User: A glutamine on one of the target's strands lies right against the nanobody's CDR1 and CDR2. I'd like to understand the site around it. The target is a DUF1064 domain-containing protein from Ligilactobacillus pobuzihii, or possibly one domain of it.

Target sequence: MLDGYRFDSQQEASFYRQFIRGKCQQVSVHRPIRIIEPYQLGGTDCKGHDYKPDFVVIDQSGRGHLIDVKNSFTGYGVKADARLRFALIQSTQNQPVEVVIPRKGWFWLKIMDTKKKFEPIKMTSLDYDIHDYIGQ

Starting nanobody: QVQLQESGGGLVQPGGSLRLSCAASGSISSDWFRGWYRQPPGKQREWVATIDDEGYIKYADSVKGRFAISRDNAKNTVYLQMNDLKPEDTAVYYCNARLGLKPSWGQGTQVTVSS

Model: That is target Gln26, numbering each chain sequentially as shown. With its neighbor Gln25, it forms a polar stretch facing nanobody Thr50, Tyr56 and Lys58. Nearby, target Ile33, Val56 and Ile58 make a hydrophobic patch, covered by nanobody Trp32, Phe33, Arg98 and Leu101. Target Arg31, in a loop, forms a salt bridge with nanobody Asp53.

Every structure and binding effect here is a computer prediction, not a measurement. All substitutions are in the nanobody. Each mutant is built on and compared with the reference, which begins as the starting design and is replaced whenever a mutant does better.

User: If the reference acquires Thr50Arg+Lys58Ala, which way does binding move?

Model: Sharply downward, the prediction says. Nanobody Thr50 hydrogen-bonds to the backbone of target Gln25 and touches Gln26, while Lys58 lies against both glutamines. The mutant has no reliable docked structure. Arginine may crowd this spot and alanine may leave a gap, but their effects can't be separated.

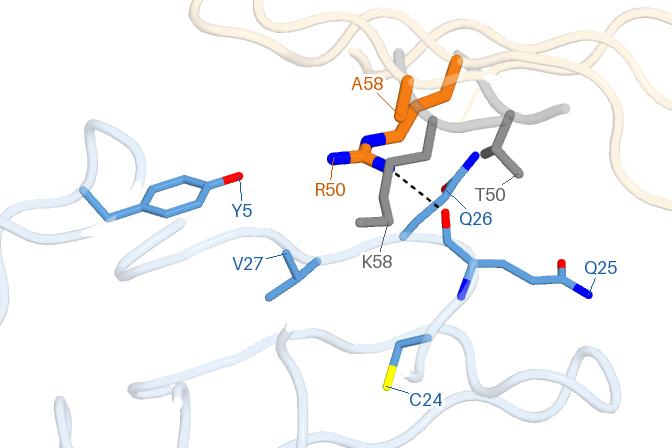
Thr50Arg+Lys58Ala near target Gln25 and Gln26, with old side chains in gray, new ones in orange and target residues in blue. These views use one predicted model apiece and draw its polar contacts as dashes; a bond that most other predictions lack is treated as absent in the text.

User: Compare Asp53Ser+Arg98Tyr with the reference. Which binds more tightly?

Model: The reference, by a wide predicted margin. Serine cannot make nanobody Asp53's salt bridge to target Arg31. Tyrosine replaces an arginine that rests on target Ile58 and hydrogen-bonds to the backbone of Gly62. No trustworthy complex emerges, and either substitution could be responsible.

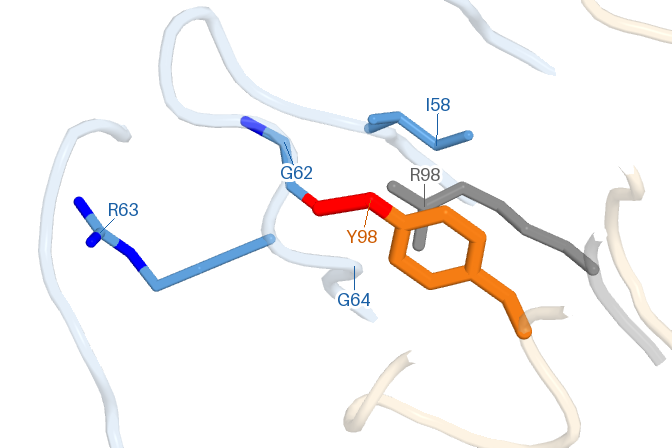
Arg98Tyr beside target Ile58, Gly62, Arg63 and Gly64.

User: Before I order Arg98Leu, does it hurt binding?

Model: Yes, binding is predicted to suffer badly, and the mutant's placement is uncertain. Leucine might seem a natural partner for target Ile58, but it is shorter than arginine and its side chain cannot hydrogen-bond to target Gly62. Hydrophobicity alone apparently isn't enough here.

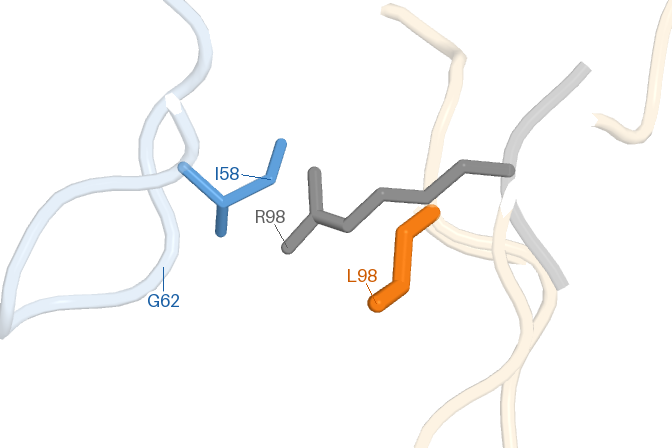
Arg98Leu overlaid on the reference pose, with target Ile58 and Gly62.

User: Where would Arg98Leu+Leu101Ser send binding?

Model: Far down, most likely, again without a dependable structure. Nanobody Leu101 nestles among target Val56, Gly64, His65, Leu66 and Gln95, a space that small, polar serine would probably fill poorly. But Arg98Leu is already very damaging alone, so serine's own cost is unknown.

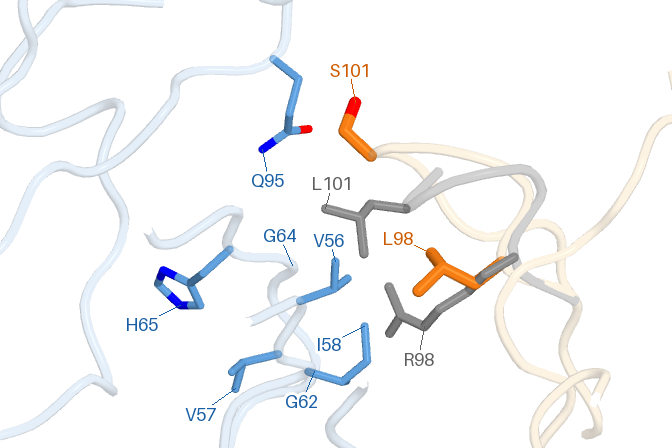
Arg98Leu+Leu101Ser overlaid on the reference pose, near target Val56, Ile58, Gly62, His65 and Gln95.

User: Which binds more tightly, the Arg98Trp mutant or the reference?

Model: Neither; their predicted binding looks equivalent. Tryptophan preserves both the contact with target Ile58 and the hydrogen bond to the Gly62 backbone, though nanobody Thr50 loses its bond to target Gln25. Like arginine, tryptophan offers long reach and a flat group bearing an NH, which may explain why it can stand in. The starting design remains the reference.

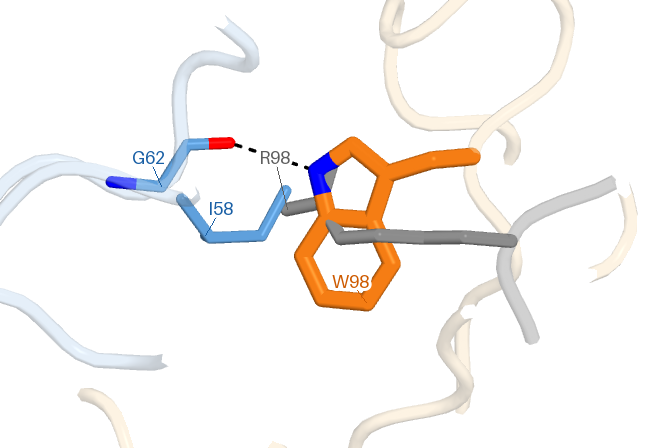
Arg98Trp next to target Ile58 and Gly62.

User: Would Asp31Ile+Tyr56Arg harm binding?

Model: No, it is predicted to help, and this mutant becomes the reference. Nanobody position 31 has no stable target contact before or after. Arg56 keeps the hydrogen bond its backbone makes to target Gln26 and adds contact with target Tyr5, while nanobody Asp52 now touches Gln26. Arginine often lies well against aromatic rings, so Arg56 is the likelier contributor, though the pair doesn't establish that.

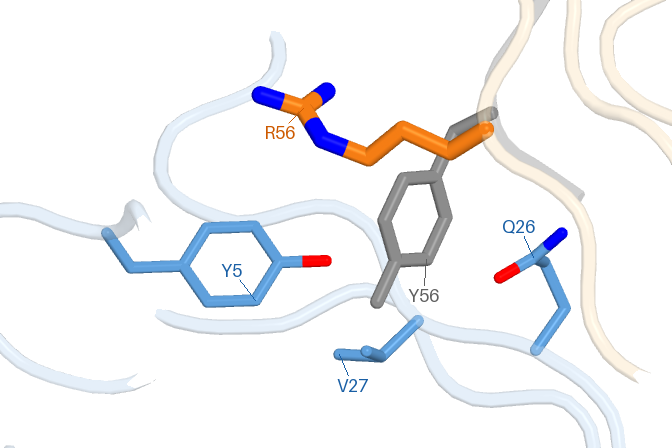
Tyr56Arg with target Tyr5, Gln26 and Val27.

User: Suppose this new reference acquires Arg98Trp. Which direction does binding go?

Model: Upward, in the prediction. Tryptophan lies against target Ile58 and Gly62, without arginine's hydrogen bond. Its broad ring plausibly covers this surface well, although the contacts don't explain why it helps now and was neutral earlier. A substitution's value can depend on its background. Trp98 joins Ile31 and Arg56 in the reference.

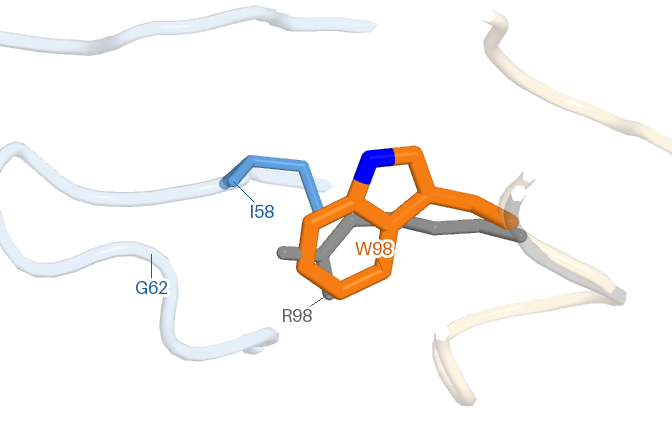
Arg98Trp in the Ile31 and Arg56 background, beside target Ile58 and Gly62.

User: Between the Arg56Tyr reversion and the reference, which holds the target more tightly?

Model: The reference is expected to. Tyrosine retains the backbone hydrogen bond to target Gln26 but loses the contact with target Tyr5. This single substitution shows that nanobody Arg56 contributes in its own right, probably by reaching that ring.

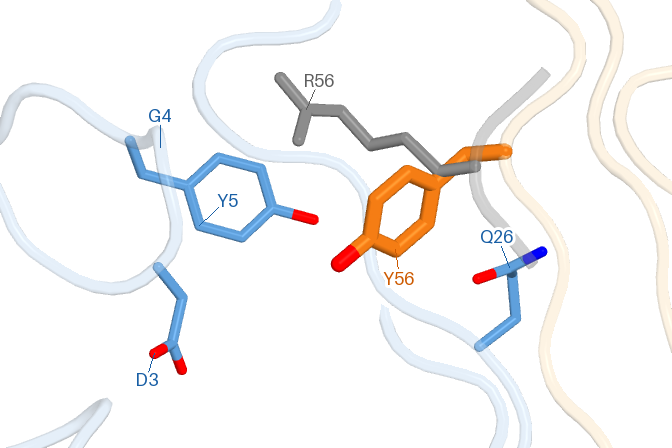
Arg56Tyr near target Asp3, Gly4, Tyr5 and Gln26.

User: If I put Trp98Gln+Pro103Gln on the order sheet, does binding suffer?

Model: Yes, the predicted loss is large, and no credible docking results. Glutamine removes the ring covering target Ile58 and Gly62. Nanobody Pro103 has no lasting target contact, but proline restricts the backbone, so replacing it could also loosen CDR3.

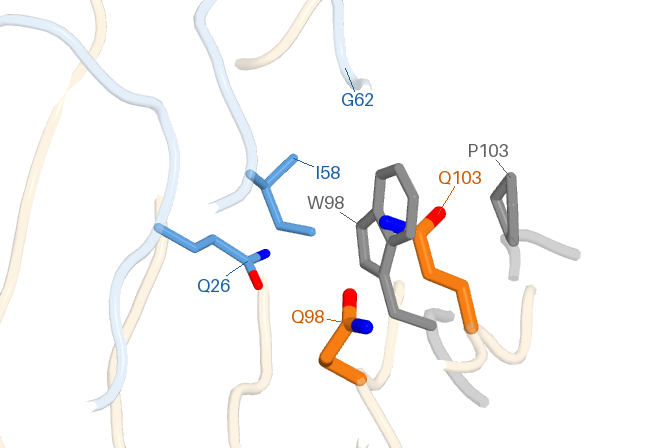
Trp98Gln+Pro103Gln with target Gln26, Ile58 and Gly62.

User: How would binding shift with Trp32Tyr?

Model: Steeply downward, as modelled. Yet tyrosine still touches target Arg31, Ile33 and Val56, and adds a hydrogen bond to the Pro32 backbone. Nanobody Ile31 also gains a backbone hydrogen bond to target Arg31, and Phe33 reaches target Val27 and Ser28. These contacts don't account for the loss; perhaps tryptophan's larger ring simply fills the space better.

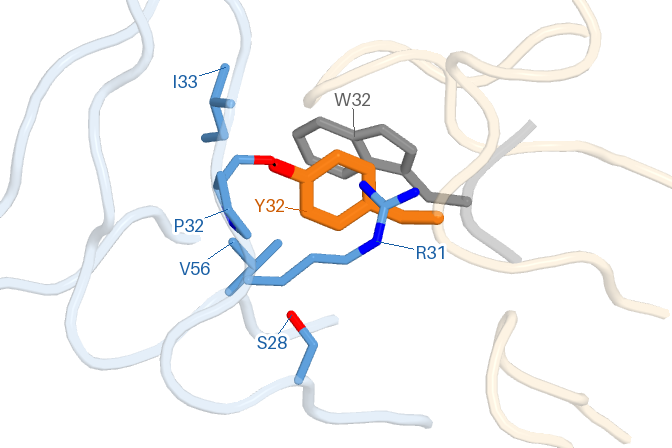
Trp32Tyr among target Ser28, Arg31, Pro32, Ile33 and Val56.

User: Set Phe33Gln+Lys58Ile against the reference. Which is the tighter binder?

Model: The reference, and the computed gap is large. Nanobody Phe33 spans target Gln26, Val56 and Ile58, and Lys58 lies along target Gln25 and Gln26. The mutant can't be placed with confidence. It puts a polar group on a hydrophobic patch and a hydrophobic group by polar residues, and either mismatch could matter.

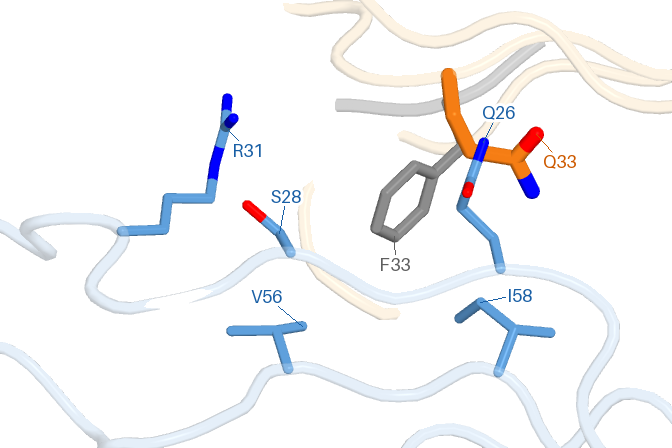
Phe33Gln near target Gln26, Val56 and Ile58.

User: Is Lys58Ile+Trp98Asn bad for binding?

Model: Yes, much weaker binding is predicted. Nanobody Ile58 no longer holds onto either target glutamine. Asn98 hydrogen-bonds to target Gln26 but gives up target Ile58 and Gly62, and nanobody Leu101 loses target His65. One new hydrogen bond seems a poor trade for that coverage, though the blame can't be divided between the substitutions.

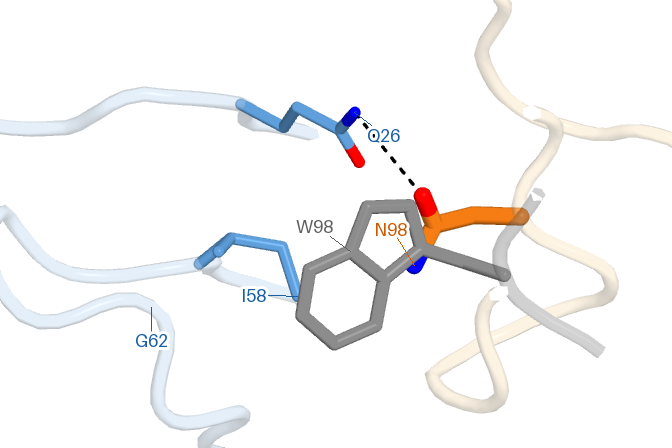
Trp98Asn with target Gln26, Ile58 and Gly62.

User: Imagine the reference with Phe33His+Asp53Arg. Where does binding head?

Model: Far lower, most likely, with no convincing model of the complex. Histidine is a smaller, more polar cover for target Val56 and Ile58. Asp53Arg turns the salt-bridge partner of target Arg31 into a like charge, which could repel it. Neither effect is isolated.

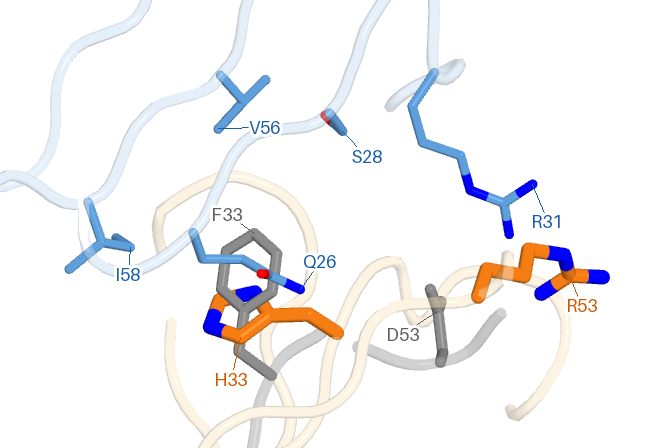
Phe33His+Asp53Arg near target Gln26, Arg31, Val56 and Ile58.

User: Which binds better, Trp32Met or the reference?

Model: The reference is predicted to bind far better. Methionine touches the same target residues, Arg31, Ile33 and Val56, and nanobody Phe33 again picks up target Val27 and Ser28. As with tyrosine, the contacts alone don't explain it. Together, the two mutants suggest that this position needs tryptophan's particular size and shape.

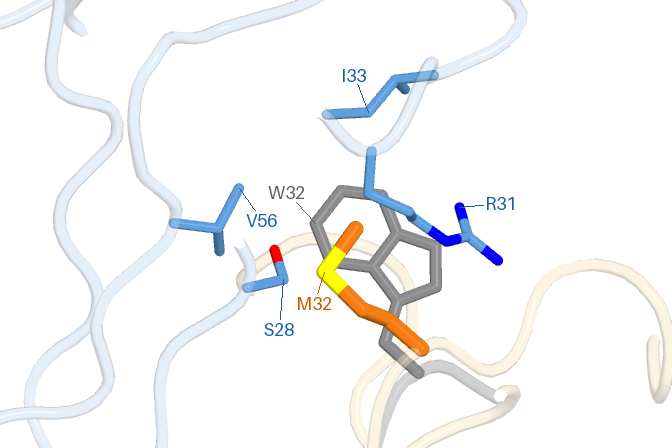
Trp32Met beside target Ser28, Arg31, Ile33 and Val56.

User: Before ordering Ile51Val+Leu101Trp, should I expect it to hurt?

Model: No, it's essentially neutral in the prediction, so the reference stays. Nanobody position 51 only grazes target Gln26 either way. Trp101 keeps target Val56, Leu66 and Gln95, trades Gly64 and His65 for Ile33 and Gln93, and hydrogen-bonds to Gln95. Nanobody Trp32 gains target Ser28, and Phe33 gains Val27 and Ser28 but loses Val56. Nanobody Thr50 also loses its side-by-side contact with target Gln26. The gains and losses appear to cancel.

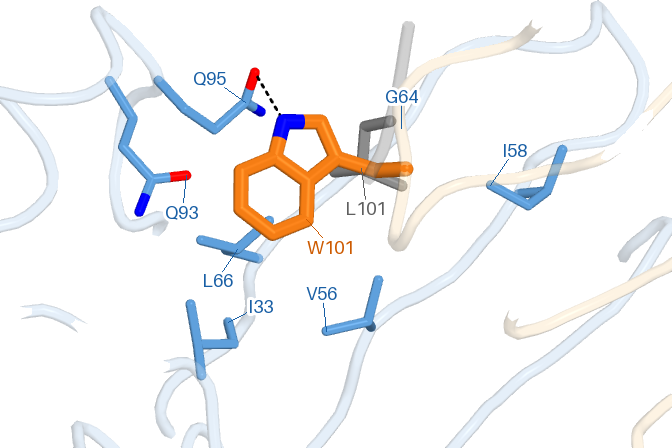
Leu101Trp among target Ile33, Val56, Leu66, Gln93 and Gln95.

User: Which way does Ile51Gln move binding?

Model: Downward, according to the prediction. Glutamine, like isoleucine, just brushes target Gln26, but neighboring nanobody Thr50 loses its hydrogen bond to the target Gln25 backbone. Position 51 usually points into a nanobody's core, so a polar side chain may disturb the support for CDR2 in a way valine doesn't.

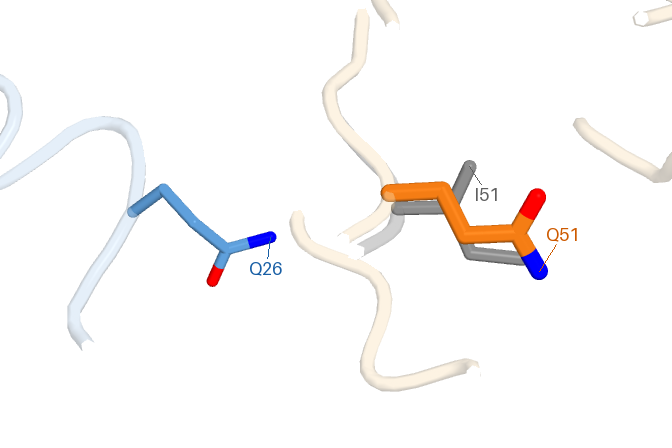
Ile51Gln next to target Gln26.

User: Compare Lys58Asn+Gly100Leu with the reference. Which binds more tightly?

Model: The mutant is predicted to, and it becomes the reference. Where lysine just rested against the target glutamines, Asn58 hydrogen-bonds to the Gln25 backbone and to Gln26, although nanobody Thr50 loses its own bond to Gln25. Leu100 reaches target Ile33 and Val56, where glycine made no consistent contact. In nanobody CDR1, Ile31 gains a backbone hydrogen bond to target Arg31, Trp32 meets target Ser28, and Phe33 meets target Val27. Both substitutions suit their surroundings, and neither can take sole credit.

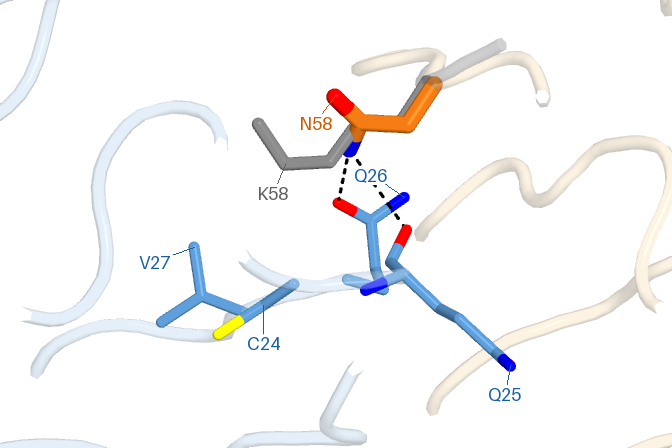
Lys58Asn alongside target Cys24, Gln25, Gln26 and Val27.

User: Which design comes out best overall?

Model: That one, carrying Asp31Ile+Tyr56Arg+Lys58Asn+Arg98Trp+Gly100Leu. It is predicted to bind far better than the starting nanobody, with a confidently modelled interface.

Its sequence is: QVQLQESGGGLVQPGGSLRLSCAASGSISSIWFRGWYRQPPGKQREWVATIDDEGRINYADSVKGRFAISRDNAKNTVYLQMNDLKPEDTAVYYCNAWLLLKPSWGQGTQVTVSS

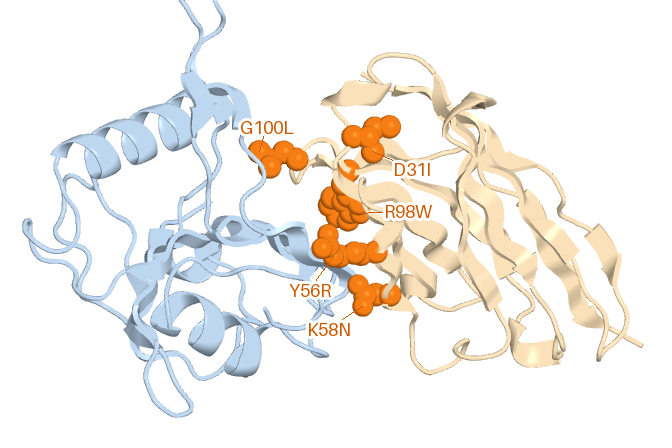
The final complex, with the target in pale blue, the nanobody in pale orange and side chains that differ from the start as orange spheres.

User: So what does this target want from a binder?

Model: The predictions favor broad coverage of target Ile33, Val56 and Ile58. That means tryptophan at nanobody positions 32 and 98, with arginine a workable alternative at 98. Phe33 and Leu100 add to this cover, though neither position is tested alone. Position 101 appears to accept either leucine or tryptophan.

Along target Gln25 and Gln26, they favor hydrogen-bonding partners such as nanobody Thr50 and Asn58, with framework Tyr37 and Trp47 flanking Gln25. Nanobody position 56 does better with arginine reaching target Tyr5, and position 51 with a hydrophobic side chain. Keeping nanobody Asp53 opposite target Arg31 looks prudent, although the evidence comes only from double mutants.

They disfavor tyrosine or methionine at nanobody position 32, leucine at 98 and glutamine at 51. Less certainly, they argue against polar replacements at 33, short polar side chains at 98, arginine at 50 or 53, and alanine or isoleucine at 58. Above all, they favor side chains matched to the local shape and chemistry, since extra contacts alone can accompany much weaker predicted binding.